The binder covered a mostly helical surface of a DUF4286 domain-containing protein from Capnocytophaga, where small nonpolar side chains lay among charged ones. The binder was a 124-residue nanobody. Every structure and effect here came from comparing computed models of the complex, and none was measured.

Target sequence: MYVYNLTAVVEQSVLADWQEWFAAVYEPTLAAQEGLKVRVYKVLGAEEAQFAIHHEMSSTSDLQEFVKGQLQALVNQASKRFGEKVLFFGTTLHLNKEF

Starting nanobody: QVQLQESGGGLVQAGGSLRLSCTVSGRTSSNSAMGWFRQAAGKGREFVAAMDSDEKLKYHTDSVKGRFTISKDSAKNTMYLQMNSLKPEDTAVYYCAHWVLSLPITSEPVKLNWGQGTQVTVSS

Here is the predicted structure of the unmutated complex.
């Protein structure tokens, strides 16, 4: 199992607008994708609103294609709309052990 | 539940225009969005445009921005997609969709209600 974690750091001044964009564009776009599970976590204790968004797929090649394609398009749209007031950081993870 | 029916698709030459309609029936909430997705042959469905229930916020994917305009007529319960300056790469089945906004971001999953689709074919 492979996960692309996308962390979004959202300035309070755009948080409401970003959440509406996320619900109106990000969520439905990814809900239309087969073989993709998405989990959204709010990061606790951060000064600015932070969300860890996990994008899970069973194939690393499918995940890489998704990240370079559809996910990059969403990140680009957010960057054009919100500029530096929303920052994104990404990391690819492999489920190594579970107990 | 919400029911959606698209119309207005067809064959058009490059550079031409079409207006798609989506008639909405059933109960909708003020905390919802509607929009258009498209699916080209051999591709997944991609986001085209969306708006909230009040038409205060509209979103368009970059490849259609400036050419396509989403709108609605609340009296007729109809959403529109005005498509101008059409290109062959706009050829796809176009679906209207409705979903409830998960605000603030919550654990409840988004559920899309889809129409049946309408074909748009743009010839060169």
């Amino acid at each position: 199992m492979y996960v692309y974690n996308l962390t979004a750091v959202v300035e309070q001044s755009v948080l409401a607008d970003w959440q509406e964009w996320f619900a109106a564009v990000y969520e439905p776009t990814l809900a239309a994708q087969e073989g993709l599970k998405v989990r959204v976590y709010k990061v606790l204790g951060a000064e600015e609103a932070q969300f860890a968004i996990h994008h899970e797929m069973s194939s690393t090649s499918d995940l890489q294609e998704f990240v370079k394609g559809q996910l990059q398009a969403l990140v680009n749209q957010a960057s054009k709309r919100f500029g530096e007031k929303v920052l994104f950081f990404g990391t690819t993870l492999h489920l190594n052990k579970e107990f | 539940q919400v029911q959606l029916q698209e119309s207005g698709g067809g064959l058009v030459q490059a550079g031409g225009s079409l207006r798609l309609s989506c008639t909405v029936s059933g109960r909708t909430s003020s905390n919802s969005a509607m929009g258009w997705f498209r699916q080209a042959a051999g591709k997944g469905r991609e986001f085209v445009a969306a708006m909230d229930s009040d038409e205060k916020l509209k979103y368009h994917t970059d490849s259609v921005k400036g050419r396509f305009t989403i709108s609605k007529d609340s009296a007729k319960n109809t959403m529109y997609l005005q498509m101008n300056s059409l290109k062959p790469e706009d050829t796809a089945v176009y679906y209207c969709a409705h979903w409830v906004l998960s605000l603030p971001i919550t654990s409840e999953p988004v559920k899309l209600n889809w129409g049946q689709g309408t074909q748009v074919t743009v010839s060169s």

At the start, CDR2 lay near target E20, W21 and V25, CDR3 ran along target Q19 to A32, and the framework met target P28 to Q33. Each step mutated the incumbent, the best nanobody so far.

Step 1 made A50V, W99T, I105F and V110K. A50 had grazed target A24, W99 had hydrogen-bonded to the target A23 backbone and lain against A24 and P28, I105 had nestled among target W18, Q19, F22, V40 and F51, and V110 had touched target E27. Placed in the incumbent, these mutations shifted predicted binding very unfavorably. No reliable pose emerged, so no single mutation could be blamed.

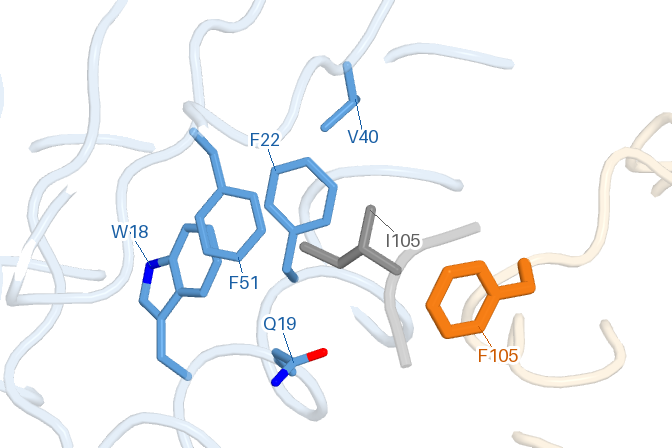
I105F laid onto the earlier pose, with the old side chain gray, the new one orange, and target W18, Q19, F22, V40 and F51 blue. In every panel, a dashed line is a polar contact in that particular model; the description keeps to bonds found in a majority of the models.

Step 2 combined D52R, Y59Q, I105L and V110Y. D52 had sat near the like-charged target E20, Y59 had rested on target W21, A24, V25 and R81, and I105 and V110 had their starting contacts. As for this set, the binder was predicted to bind far more loosely. Its placement was uncertain, though a flexible polar glutamine may have been a poor substitute for the ring at 59.

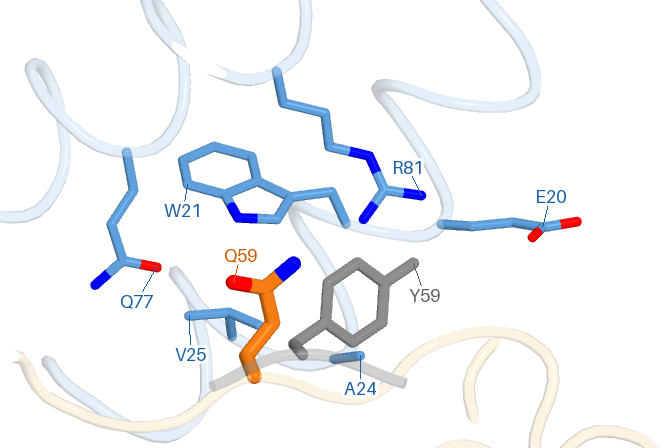
Y59Q near target W21, A24, V25 and R81.

Step 3 introduced L57E and Y59L. L57 had touched target E20, and Y59 the patch around target W21 and V25. The pair likely made a much looser binder than the incumbent, and the starting design stayed. The model settled on no pose, but another carboxylate near target E20 could plausibly have been repelled.

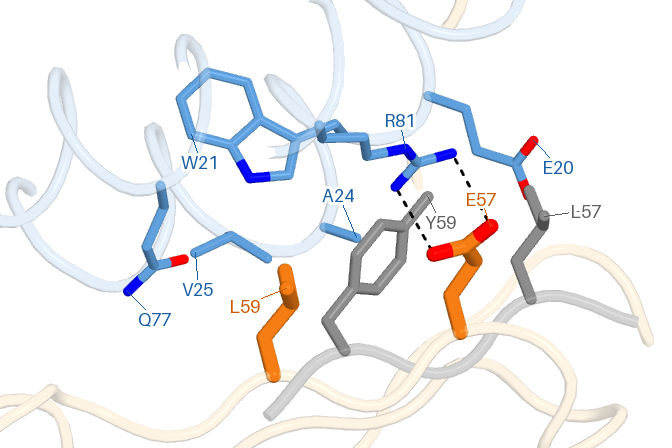
Y59L and L57E beside target E20, W21, V25 and R81.

Step 4 made D52T and S102R. D52 had been close to target E20, while S102 had only brushed target A23 and E27. With these mutations, predicted affinity increased, and the variant became the incumbent. T52 and R102 only skimmed those same neighbors. Binder T106 gained contact with target F51, and Y59 lost target A24. Removing a negative charge beside target E20 may have helped, as may adding a positive one near target E27, but the two were not separated.

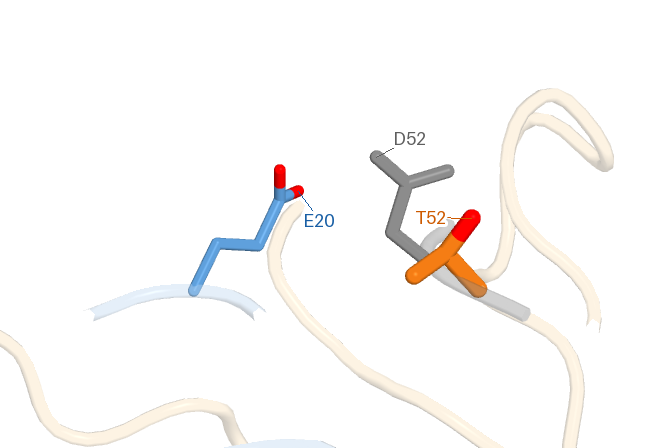
D52T next to target E20.

Step 5 tried L101D and R102M. L101 had lain over target A23 and A24, and R102 had grazed target A23 and E27. Following these mutations, the binder was expected to bind far less tightly. There was no dependable pose. The target's alanine methyl groups offer a charge nothing in exchange for its lost water, which made the aspartate a reasonable suspect.

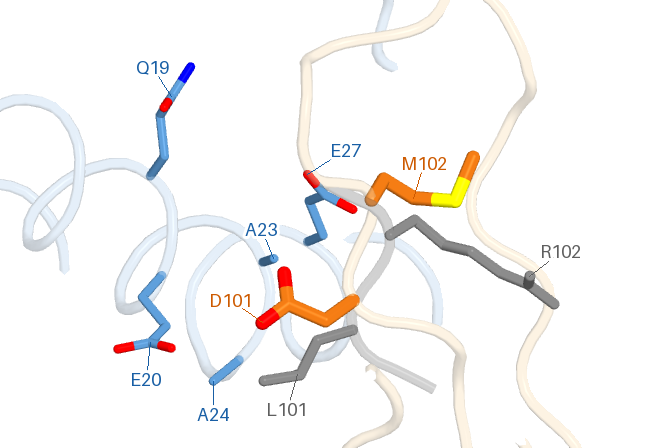
L101D and R102M near target E20, A23, A24 and E27.

Step 6 paired L101V with P104E. L101 had covered target A23 and A24, and P104 had just reached target Q19. Put into the incumbent, the pair shifted modelled binding unfavorably. V101 kept both alanines and added target E20, but the loop beyond it loosened: L103 left target Q19, I105 lost its backbone hydrogen bond to that residue, and T106 left target F51. Replacing the rigid proline may have reshaped CDR3.

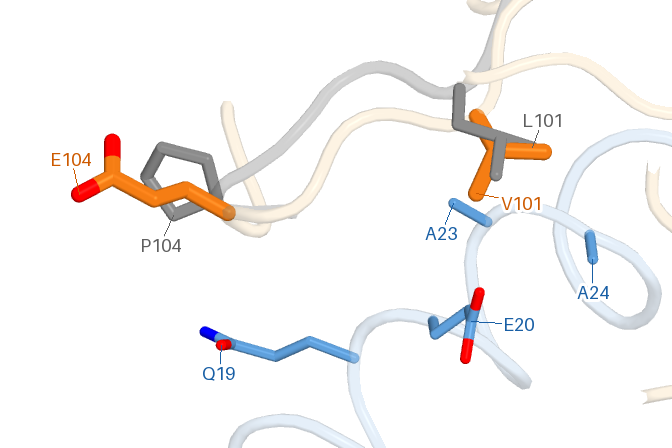
L101V and P104E with target Q19, E20, A23 and A24.

Step 7 made W99A and L101V. W99 had bonded to the target A23 backbone and covered A24 and P28, with L101 alongside on target A23 and A24. For this pair, the prediction was much looser binding. No pose was trustworthy. Since valine at 101 had allowed a pose in step 6, losing the indole's broad face and hydrogen-bond donor seemed the likelier cause.

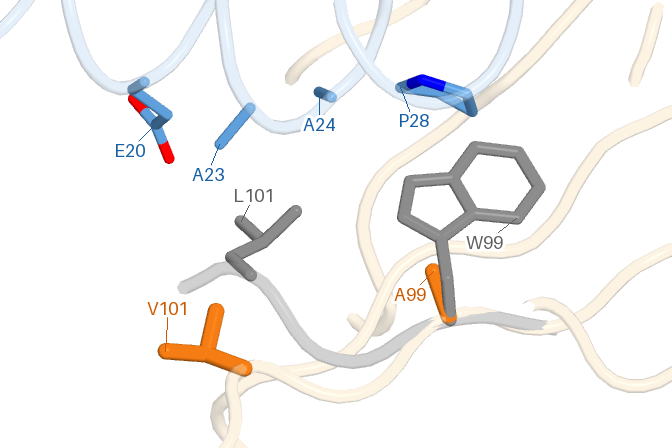
W99A and L101V laid onto the earlier pose, by target E20, A23, A24 and P28.

Step 8 brought Y59I and I105P. Y59 had rested on target W21 and V25, and I105 had touched target W18, Q19, F22, V40 and F51, with a backbone hydrogen bond to Q19. The mutations likely made a tighter binder, by the prediction, and both were carried forward. I59 held target W21 and V25, while P105 kept only a contact with target Q19. L103 gained target E20, and T106 lost target F51. These thinner contacts did not explain the gain, although proline may have stiffened the loop usefully.

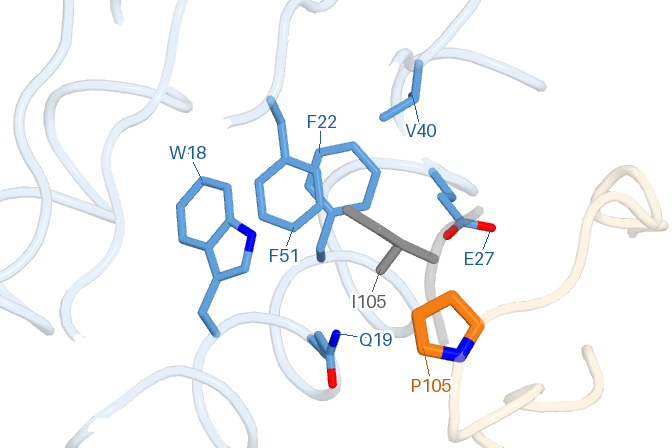
I105P with target W18, Q19, F22, V40 and F51.

Step 9 tested L103P and P105T. L103 had leaned on target Q19 and E20, and P105 on target Q19. With this change, affinity was predicted to decrease. Neither new residue kept a lasting contact. Binder P104 met target Q19 and F22 instead, and T52 met target E20, which suggested a rearranged loop whose gains did not cover its losses.

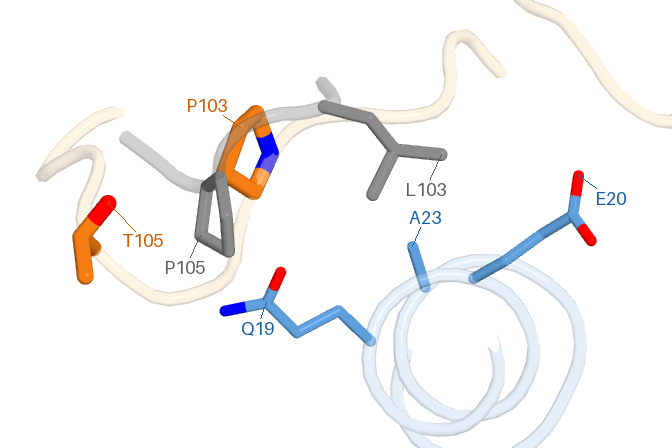
L103P and P105T near target Q19, E20 and A23.

Step 10 made T52N and L101E. T52 had lightly touched target E20 and A24, and L101 had sat on target A23 and A24. After these mutations, the binder was expected to hold the target much less tightly. It could not be placed with confidence. As in step 5, an acid at 101 probably suited neither the target's alanines nor its nearby glutamates.

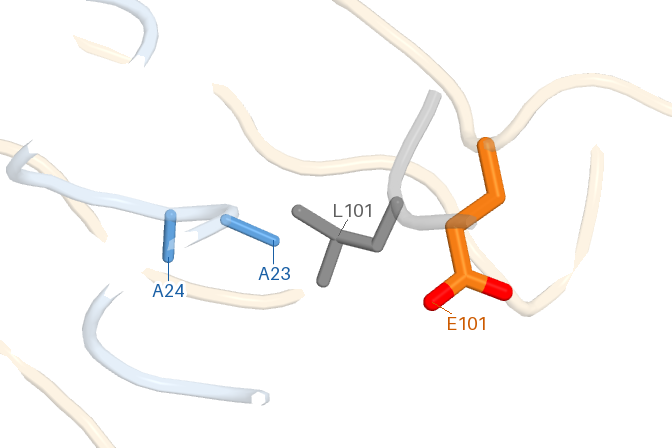
L101E laid onto the earlier pose, against target A23 and A24.

Step 11 combined I59V and L101F. I59 had contacted target W21 and V25, and L101 target A23 and A24. In the incumbent, these mutations moved computed binding in an unfavorable direction. V59 touched target V25 and Q77 but no longer W21, and F101 kept only target A23. The W99 hydrogen bond moved from the backbone of target A23 to that of A24. Valine may have been too short, and phenylalanine too bulky beside W99.

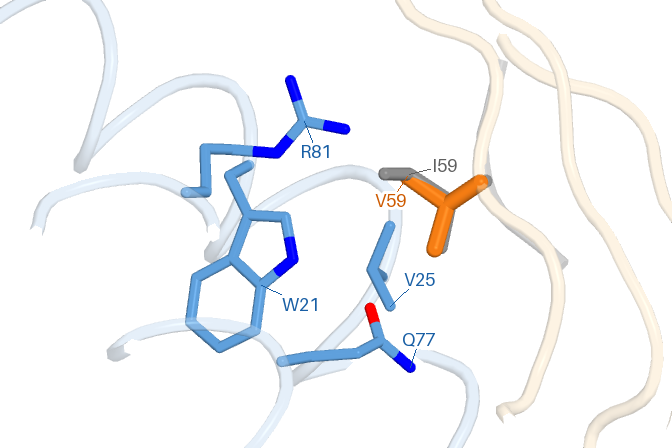
I59V with target W21, V25, Q77 and R81.

Step 12 introduced A33Y and W99I. Binder A33, in CDR1, had made no stable contact, while W99 had engaged target A23, A24 and P28. On this binder, the pair was predicted to loosen binding greatly. No clear pose remained. Isoleucine is nonpolar but lacks the indole's hydrogen bond and flat face, which may have mattered, though crowding by the new tyrosine was also possible.

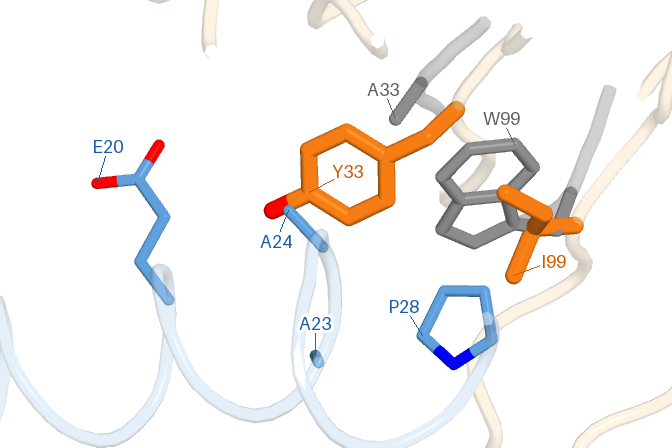
W99I and A33Y near target E20, A23, A24 and P28.

Step 13 made L57S, I59Y, V100L and P104G. L57 had lain against target E20 and I59 against target W21 and V25, while V100 and P104 had no persistent contacts. Together they likely made a tighter binder in the model, and it became the incumbent. S57 and the restored Y59 both hydrogen-bonded to target E20, and the ring covered target W21, A24, V25 and R81. L100 and G104 stayed off the target.

Elsewhere, R102 formed a salt bridge with target E27, T52 settled against target E20 and V110 reached target A31, while L103 and P105 drew back from target Q19, and L103 from target E20 too. Giving the target's glutamates polar partners was a plausible reason for the gain, though no mutation was isolated.

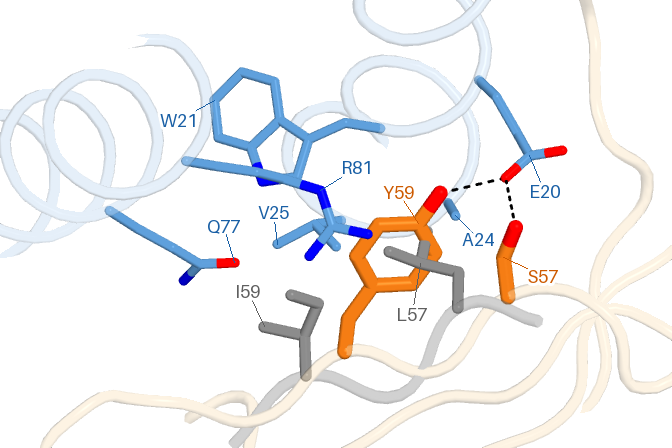
I59Y and L57S with target E20, W21, A24, V25 and R81.

Step 14 tried T52L and R102L. T52 had touched target E20, and R102 had paired with target E27. Given these mutations, modelled affinity fell. L52 still touched target E20, but L102 only grazed target A23 and E27, and V110 moved against E27. The lost salt bridge was a likely cost, since nonpolar contact cannot balance a carboxylate's charge.

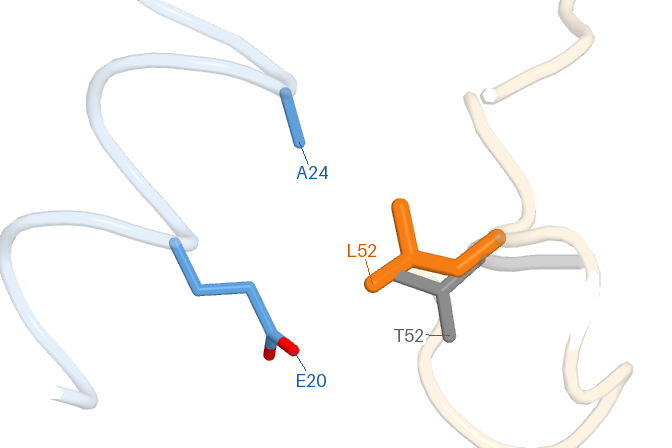
T52L beside target E20 and A24.

Step 15 combined T52Y, Y59R, L101W and R102Y. T52 had touched target E20, Y59 had bonded to it and covered the target W21 patch, L101 had lain on target A23 and A24, and R102 had bridged to target E27. Following this set, the binder was predicted to bind far less tightly. No credible pose was found. Several bulky rings may have crowded the helix, and arginine at 59 may have been repelled by target R81.

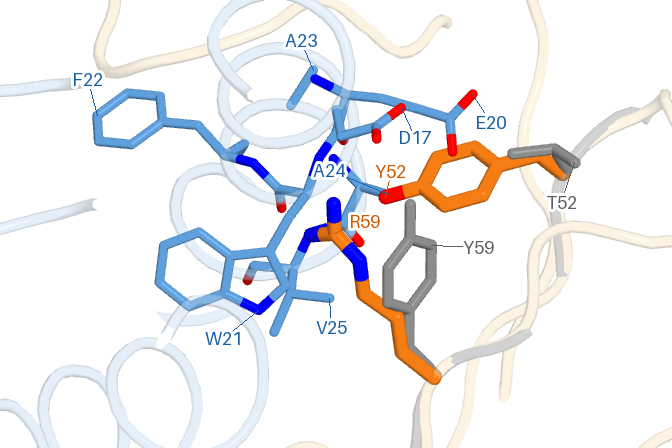
Y59R and T52Y laid onto the earlier pose, near target E20, W21, A24 and V25.

Step 16 made K58P, Y59A, R102L and L103V. K58 had brushed target R81, and L103 target Q19, E20 and A23. Y59 had spanned target E20, W21, A24, V25 and R81, and R102 had paired with target E27. Placed in the incumbent, the set shifted predicted binding very unfavorably. P58 made no steady contact, A59 merely grazed target V25 and Q77, and L102 lost the salt bridge, although V103 met target Q19. S57 switched its hydrogen bond from target E20 to R81, and binder D54 came near the like-charged target E20. Losing the ring and the glutamates' partners probably explained much of the drop.

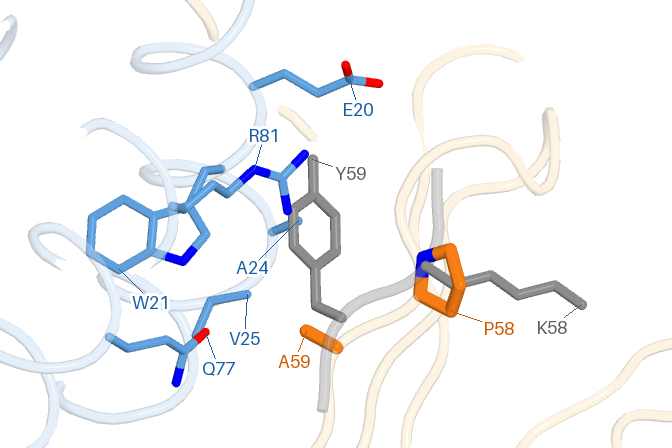
Y59A and K58P with target E20, W21, V25, Q77 and R81.

Step 17 paired A50K with L103G. A50 had only just reached target A24, and L103 had skimmed target Q19, E20 and A23. As for these mutations, much looser binding was expected, and the incumbent stood. The pose was unresolved, but a long charged lysine may have found no room beside target A24.

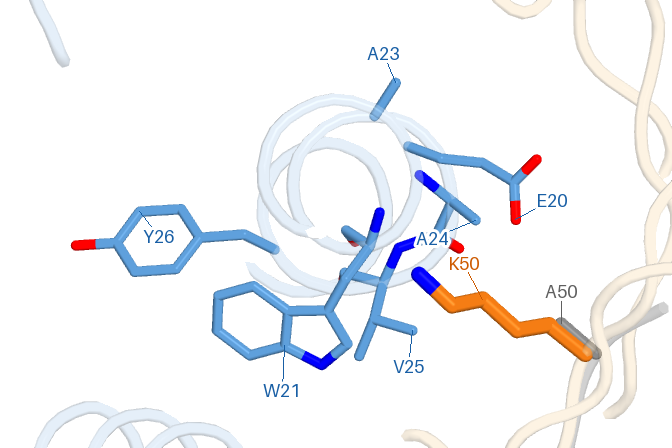
A50K laid onto the earlier pose, near target W21, A23, A24 and V25.

The best design was the one from step 13, predicted to bind far better than the start. It carried D52T, L57S, V100L, S102R, P104G and I105P, with tyrosine back at 59.

Final nanobody: QVQLQESGGGLVQAGGSLRLSCTVSGRTSSNSAMGWFRQAAGKGREFVAAMTSDEKSKYHTDSVKGRFTISKDSAKNTMYLQMNSLKPEDTAVYYCAHWLLRLGPTSEPVKLNWGQGTQVTVSS

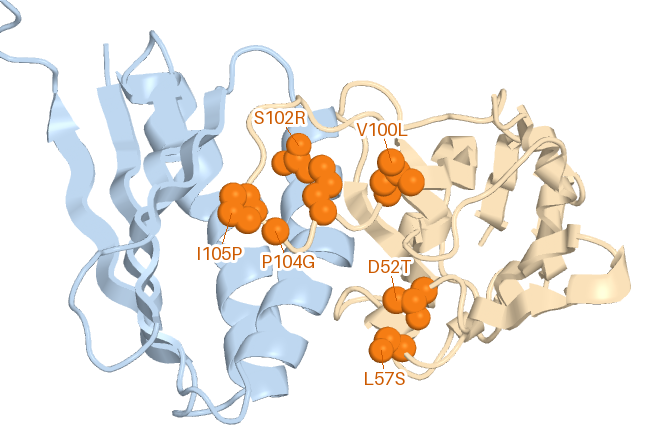
The whole final complex, with the target pale blue, the binder pale orange, and side chains that differ from the start as orange spheres.

The predictions favored a binder that covered the nonpolar middle of the target helix and gave its glutamates polar partners. At the center were W99, lying on target A24 and P28 and bonding to the helix backbone, and L101 on target A23 and A24. Every variant that replaced either fared worse, though always alongside other mutations. Position 59 did best with a side chain reaching both target W21 and V25: isoleucine served, and tyrosine could also bond to target E20. Small, neutral, polar residues at 52 and 57 suited target E20, and arginine at 102 suited target E27.

Binder F37, F47, L112 and W114 covered target V25 to A32, R45 bonded to target Q33, and D62 paired with target K80, but none of these was varied. The broad contacts of binder I105 were dispensable in a design with proline there. The predictions argued against acids at 52, 57 or 101, smaller residues at 99, very short side chains at 59, and added bulk at 50 or 101.